The target is an HPt domain-containing protein from Eubacteriales, and the sequence used may be a single domain of it. Its binding site was a mostly helical surface that also took in part of a loop, with hydrophobic side chains set among charged and polar ones.

Target sequence: MSRITDELSKYGCDMNTTLERFLGDEDFYEKCLIEMLGDSSFRELGEALEQKNVKAAFESAHTLKGLAANMGLDSMLDIVVELVEPLRNGMIDGLSPTYERLIAEKKTYDNIVNG

The starting binder, a 123-residue nanobody (VHH): ELQLVESGGGLVQAGGSLTVSCAASGFTDGITIMGWSRQAPGKERELVAAIFFSSIIHYADTVKGRFTISRDNAKNTLYLQMNSLKPEDTAMYYCAAEVLRIRAGRLIPVLYWGQGTQVTVSG

Predicted complex (target, then binder):
Amino acid sequence: MSRITDELSKYGCDMNTTLERFLGDEDFYEKCLIEMLGDSSFRELGEALEQKNVKAAFESAHTLKGLAANMGLDSMLDIVVELVEPLRNGMIDGLSPTYERLIAEKKTYDNIVNG
Amino acid sequence: ELQLVESGGGLVQAGGSLTVSCAASGFTDGITIMGWSRQAPGKERELVAAIFFSSIIHYADTVKGRFTISRDNAKNTLYLQMNSLKPEDTAMYYCAAEVLRIRAGRLIPVLYWGQGTQVTVSG
């Protein structure tokens, strides 16, 4: 396994299962991970929460949910689900602390990639 | 559910060209990864080329510059154009596709494989 894959495994990601979905290729996975961590939905979600725009917040959170699931980032997926479910029901108040946790978790993965 | 059918394999001389195709049918909404892997006798299956979300293209080092992957989204068909073929490219070529599915309220990535198409490079 590469350094990034080893560090993700140590952080708790199921990298064996995840890499199977990337056809067993760590370079392909890592290329996709870097692109995902740069996805504009992280910023757009924050903007939508500030604006109280439930539709835009839900769309951004739903996109991040799919990306986190694809990349096997289980801790991030768990946090995003906490955002998606209230937003699906039109509830947007009080989500800023959860968004801050999401951004902190993204930073952890950014550090693993850049490390 | 999702079905993948490869075609276009065959026997070709070293230095020649061949295109293999993979037609996706059934539940094709939400395909996120499509790609080609190959397996030579006695070897592990290995990635040849893949597309993530129709934007990120990746090739194995052994095929870079010789193979081109492409996808026709309207036809749900994946192609692999293979040029400058070598005997080492002889393998069963498998199409794969990943779909994000909802199972019991959860979003789960599911990987599907085709039956494969044989490419044999002589000489």

Every structure and outcome here was computed by a prediction model, and none was measured in an assay. Numbering is sequential along each chain and follows no antibody scheme.

At the start, the binder's CDR1 and CDR2 covered target F22, F28, C32, L67, N70 and M71. CDR3 reached target R21, K65 and A69, while framework residues L47 and W113 lay against L23 in the target's loop. A script chose the edits, making each candidate from the running best binder.

The first candidate, G30N in CDR1, ranked better than the start and became the running best. Neither glycine nor asparagine made a lasting contact with the target, although binder L107, over in CDR3, gained one with target A69. The contacts offered no direct explanation for the improvement.

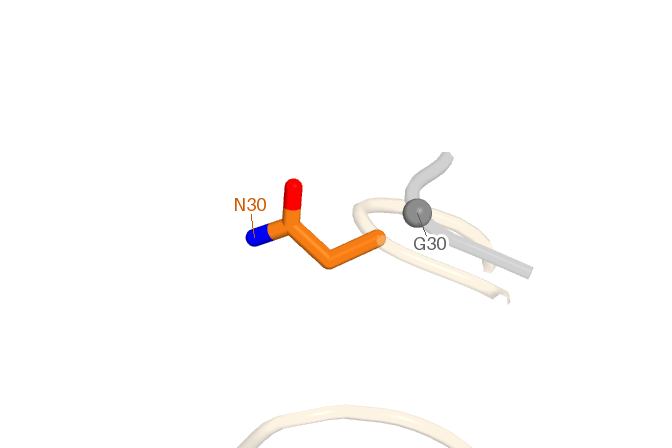
G30N, with no target residue near enough to draw; close-ups show the old side chain in gray, the new one in orange and any target residues in blue. Dashes in these pictures mark polar contacts in a single prediction; some don't hold up in repeat predictions, and the text doesn't count them.

With I56V in CDR2, predicted affinity was lower, and isoleucine stayed. Valine still met target K31, C32 and E35 and also touched F28. However, the backbone hydrogen bond from binder I57 to target K31 gave way to a bond from binder H58, and binder L47 left target F28. Removing a methyl group may have shifted how CDR2 sat on the helix.

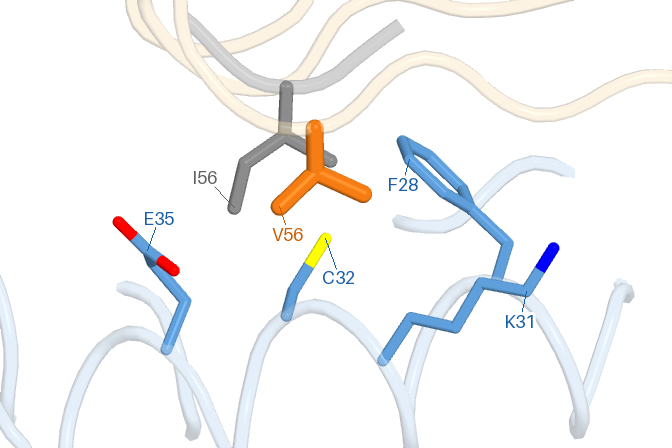
I56V beside target F28, K31, C32 and E35.

I51V+F52L+E98K ranked far worse and was discarded. The model could not place this candidate reliably, so only the old contacts offered clues. In CDR2, I51 had just grazed target F28, whereas F52 had rested against target F22, F28, C32, N70 and M71. In CDR3, E98 had formed a salt bridge with target R21. Losing the aromatic ring and putting a positive charge beside arginine were both plausible costs.

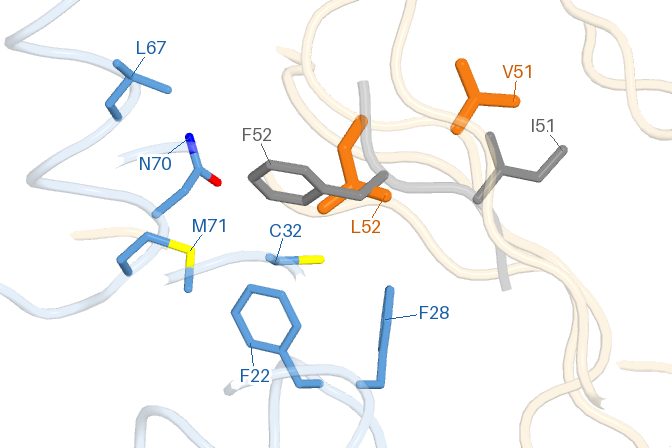
F52L and I51V with target F22, F28, C32, L67, N70 and M71.

Predicted affinity was higher for T28I+S55D+E98T, and all three edits were carried forward. Binder positions 28 in CDR1 and 55 in CDR2 had no stable partner before or after. T98 gave up the salt bridge but stayed against target R21, which binder I33 now touched too, and binder L111 traded target L23 for E20. The shorter threonine may have let its neighbours settle around the arginine, though no edit was tested separately.

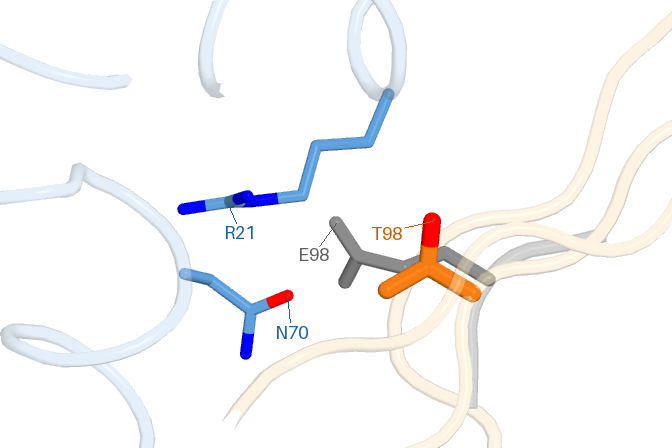
E98T near target R21 and N70.

R103I in CDR3 left the ranking about where it was and was not adopted. Neither side chain engaged the target, which probably explained why replacing a charge with a hydrophobic group mattered so little. A new hydrogen bond from binder H58 to target K31 brought no evident benefit.

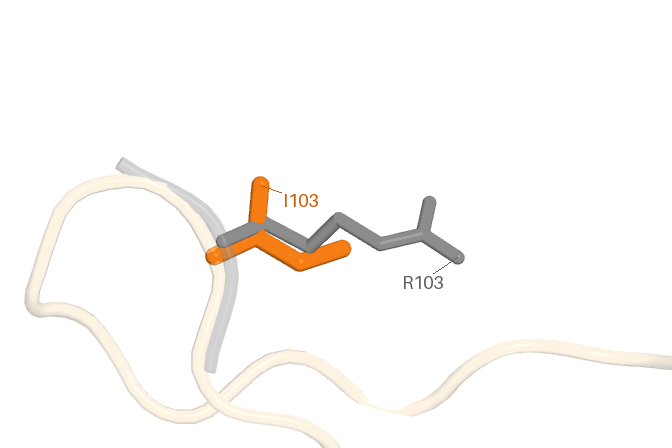
R103I, with no target residue close enough to show.

The candidate T32D+H58N+T98L had far lower predicted affinity and was dropped. It yielded no dependable binding geometry. In the running best, CDR1 residue T32 hydrogen-bonded to target N70, CDR2 residue H58 hydrogen-bonded to target D25 while lying against D27 and F28, and binder T98 touched target R21. Each edit thus altered a polar contact residue, by adding charge, removing a ring or adding hydrophobic bulk, and their effects could not be separated.

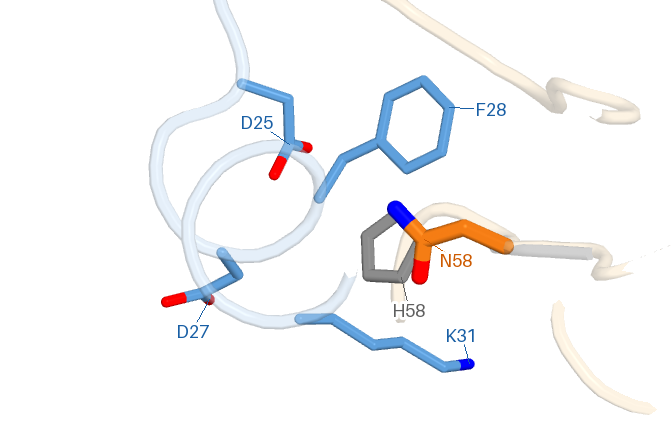
H58N, laid onto the earlier design's pose, with target D25, D27, F28 and K31.

D55T in CDR2 ranked about level with the running best, so aspartate remained. Neither residue held on to the target, and the only contact lost was between binder F52 and target N70. The negative charge at binder position 55 therefore appeared dispensable.

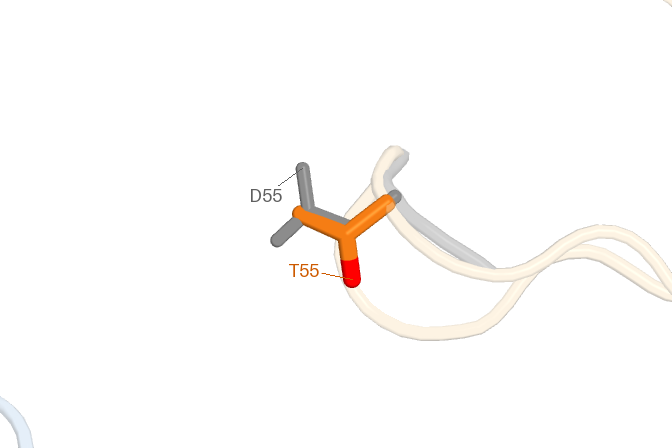
D55T, with no target residue within drawing range.

For F52V+I57Q+P109W, predicted affinity was far lower, and the running best stood. Binder V52 kept target F28 and C32 but no longer reached F22, L67, N70 or M71. Binder Q57 preserved the hydrogen bond to target K31, as a backbone interaction can. In CDR3, W109 retained proline's contacts with target R21 and A69 and hydrogen-bonded to N70, while binder T32 lost its own bond to that residue and binder L107 left target K65. Poorer coverage of the hydrophobic patch was a likely cost, though the bulky tryptophan may have contributed.

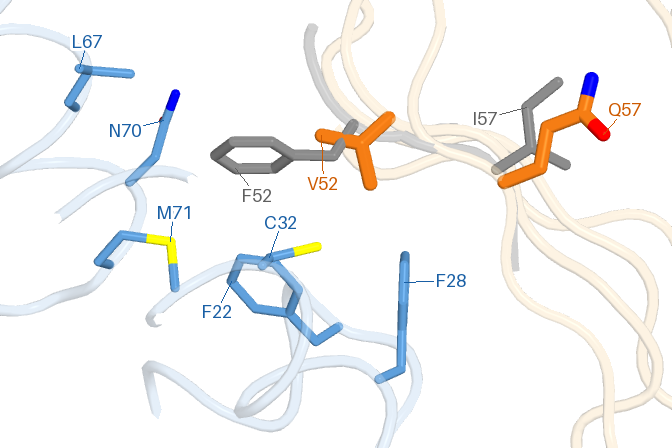
F52V and I57Q with target F22, F28, C32, L67, N70 and M71.

S54E in CDR2 made little difference to predicted affinity and was not kept. Serine had no regular contact with the target, and the longer, charged glutamate found none either.

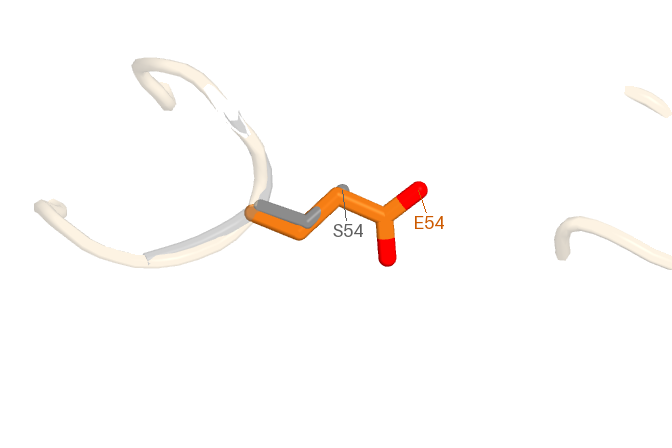
S54E, with no target residue near enough to appear.

R106K+L107I+L111G, all in CDR3, ranked far worse and was set aside. Its placement on the target was too uncertain to interpret. Previously, binder R106 had brushed target D78, binder L107 had lain against target K65 and A69, and binder L111 against target E20 and R21. Glycine removed a whole packing side chain and may have loosened the loop, but the two conservative edits could also have mattered.

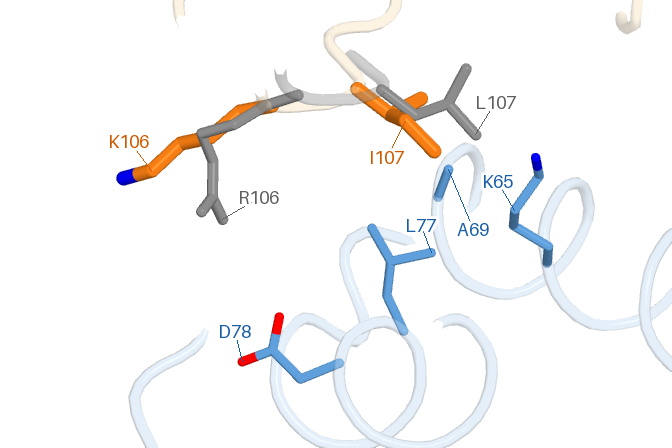
L107I and R106K with target K65, A69, L77 and D78.

G35Y+I51V+P109F gave far lower predicted affinity, and none of its edits was retained. In CDR1, where glycine had only skimmed target L23, Y35 pressed against it and hydrogen-bonded to the backbone of target R21. Binder F109 added target N70 to proline's contacts, and binder V51 lost a faint touch on target F28. Meanwhile binder L47, I56 and H58 came away from target L23, K31 and D27, respectively. The new rings may have made their contacts by pushing the rest of the binder out of position.

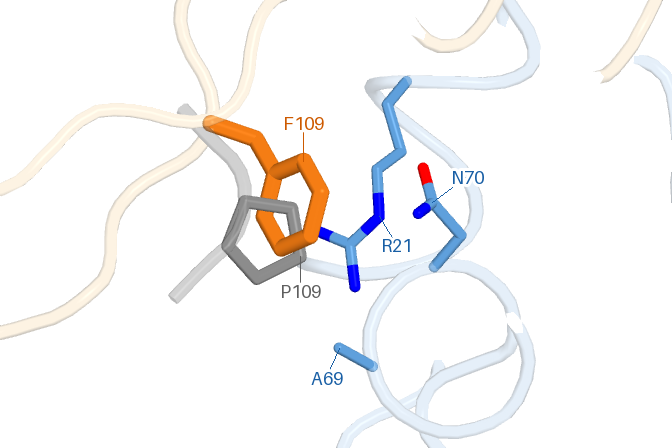
P109F beside target R21, A69 and N70.

F53G+R103I+I108T ranked better and took over as the running best. Glycine at CDR2 position 53 gave up phenylalanine's contacts with target L67 and N70, and CDR3 positions 103 and 108 made no persistent contact in either form. The new interactions came from unedited binder R106, which formed a salt bridge with target D74 and leaned on L77. This suggested an indirect benefit through loop placement. R103I alone had been neutral, which pointed toward the other edits or the combination.

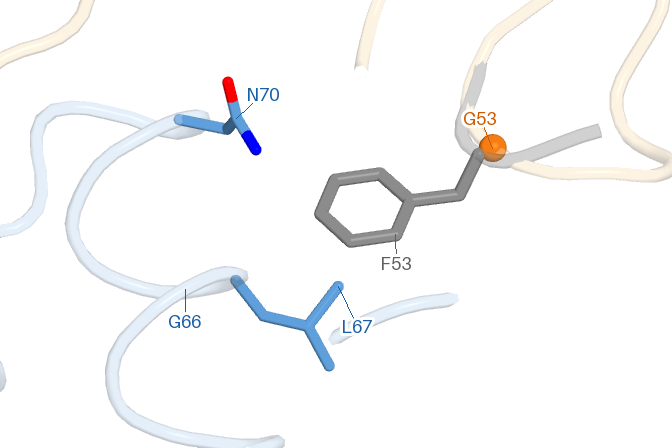
F53G with target G66, L67 and N70.

On its own, T98L ranked far worse, so threonine stayed. Leucine still touched target R21, but binder I33 lost that residue, binder L111 moved from target E20 back to L23, and binder R106 left target L77. New contacts from binder A96 to target L23 and binder L100 to target N70 did not compensate. A larger, wholly nonpolar side chain seemed to disturb the arrangement around the target's arginine.

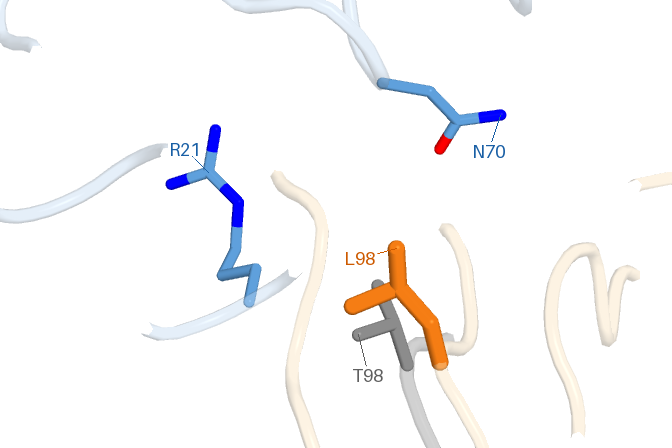
T98L next to target R21 and N70.

Predicted affinity was far lower with the CDR3 edits T98I+L100I+R106T, which were discarded. Binder I98 stayed on target R21, but as with leucine, binder I33 lost that residue and binder L111 lost target E20. Binder position 100 shifted from target G66 to N70, and binder F52 left target F22. Short, neutral T106 lost the arginine's salt bridges with target D74 and D78 and its contact with L77. Both the missing charge pairing and the bulk at position 98 were plausible causes.

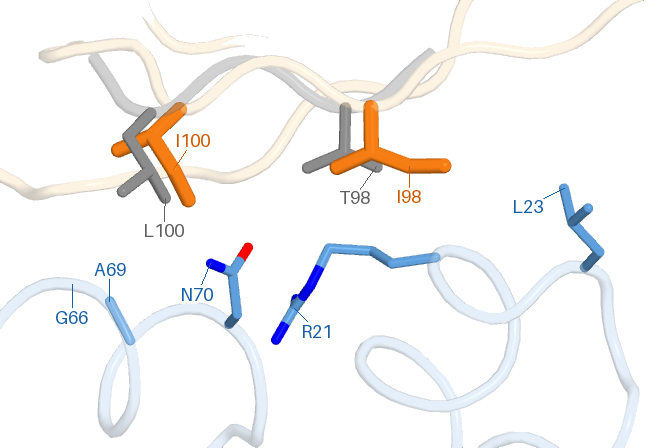
L100I and T98I with target R21, L23, G66, A69 and N70.

I33V+F52Y+L111I ranked worse and was not carried forward. In CDR1, V33 kept target F22 and F28 but fell short of R21, while binder I111 kept target R21 and lost E20. Binder Y52 held target F28, C32 and N70 but lost F22, L67 and M71. Its hydroxyl may have suited that nonpolar patch poorly, although all three edits shed contacts.

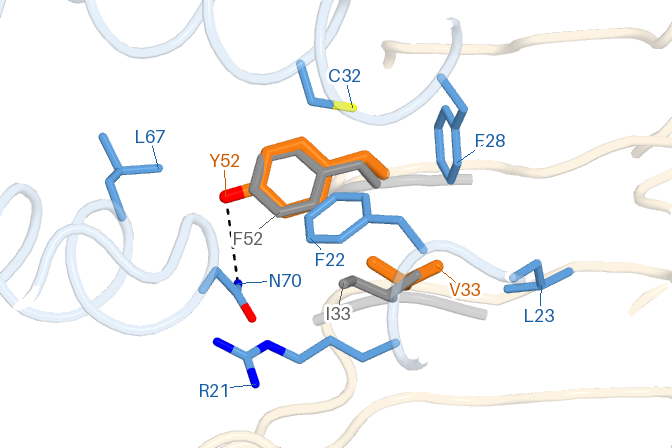
F52Y and I33V with target R21, F22, L23, F28, C32, L67 and N70.

With T32D+G53F+T108I, predicted affinity came out lower, leaving the running best unchanged. Binder D32 preserved the hydrogen bond to target N70, the restored F53 touched target L67 again, and the restored I108 had no regular partner. Binder R106 lost target D74 and L77. That reversal supported a link between binder positions 53 or 108 and the placement of R106, though the new charge at position 32 could also have played a part.

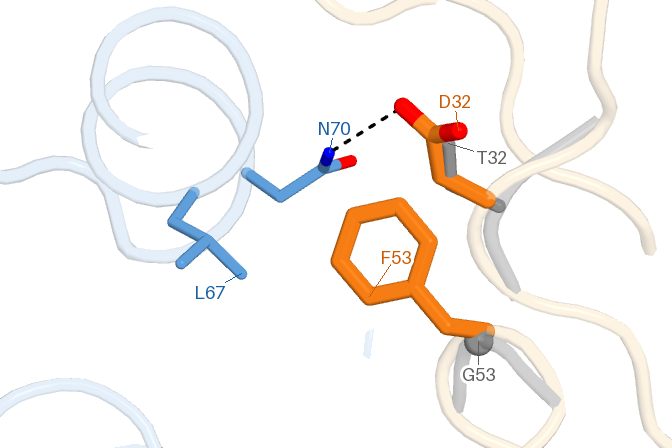
T32D and G53F near target L67 and N70.

A50Y in CDR2 ranked far worse, and alanine was kept. Tyrosine maintained the contact with target F28 and added L23, but binder I33, F52 and H58 lost target R21, F22 and D27, respectively. The ring was probably too large for a space that suited a methyl group, and displaced the surrounding interface.

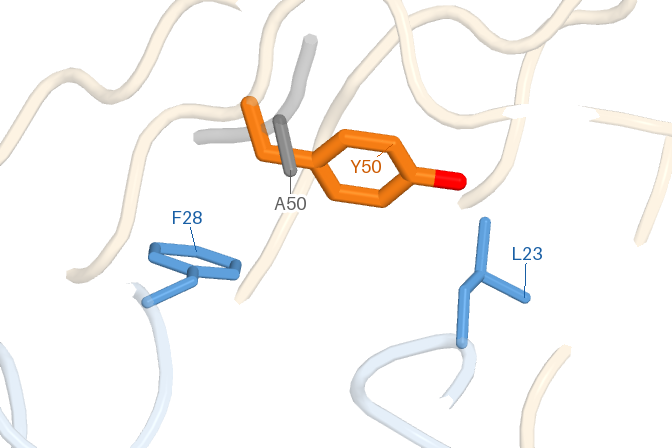
A50Y against target L23 and F28.

The overall best design carried T28I+G30N+F53G+S55D+E98T+R103I+I108T. It ranked far better than the start, and its interface was predicted with confidence.

Final sequence: ELQLVESGGGLVQAGGSLTVSCAASGFIDNITIMGWSRQAPGKERELVAAIFGSDIIHYADTVKGRFTISRDNAKNTLYLQMNSLKPEDTAMYYCAATVLRIIAGRLTPVLYWGQGTQVTVSG

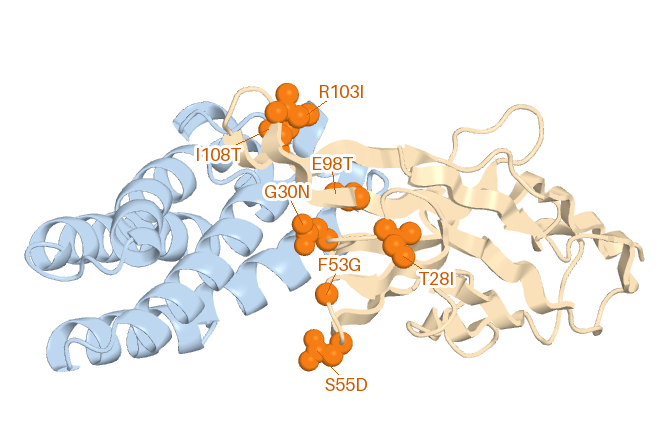
The final complex, with the target in pale blue, the binder in pale orange and the side chains that differ from the start as orange spheres.

Taken together, the predictions favored a closely fitted hydrophobic centre. Binder F52 spanned target F22, F28, C32, L67 and M71, supported by isoleucines at binder positions 33 and 56, a small alanine at 50, and framework L47 and W113 on target L23. Around this centre, the favored design made hydrogen bonds from binder T32 to target N70, binder H58 to target D25, and the binder I57 backbone to target K31. In CDR3, the predictions favored small, polar T98 with P109 and L111 around target R21, leucines at binder 100 and 107 along target K65, G66 and A69, and a long, positive side chain at binder 106, where arginine reached target D74 and D78.

Single edits gave the clearest evidence of what to avoid in the binder: tyrosine at 50, leucine at 98 and, less severely, valine at 56. Every candidate that replaced binder F52 or put an aromatic ring at 109 also had lower predicted affinity, though always alongside other edits. Binder positions 54, 55 and 103 tolerated the changes of charge tried there. In general, the predictions favored preserving the fit around target R21 and F28 over adding bulk to gain contacts.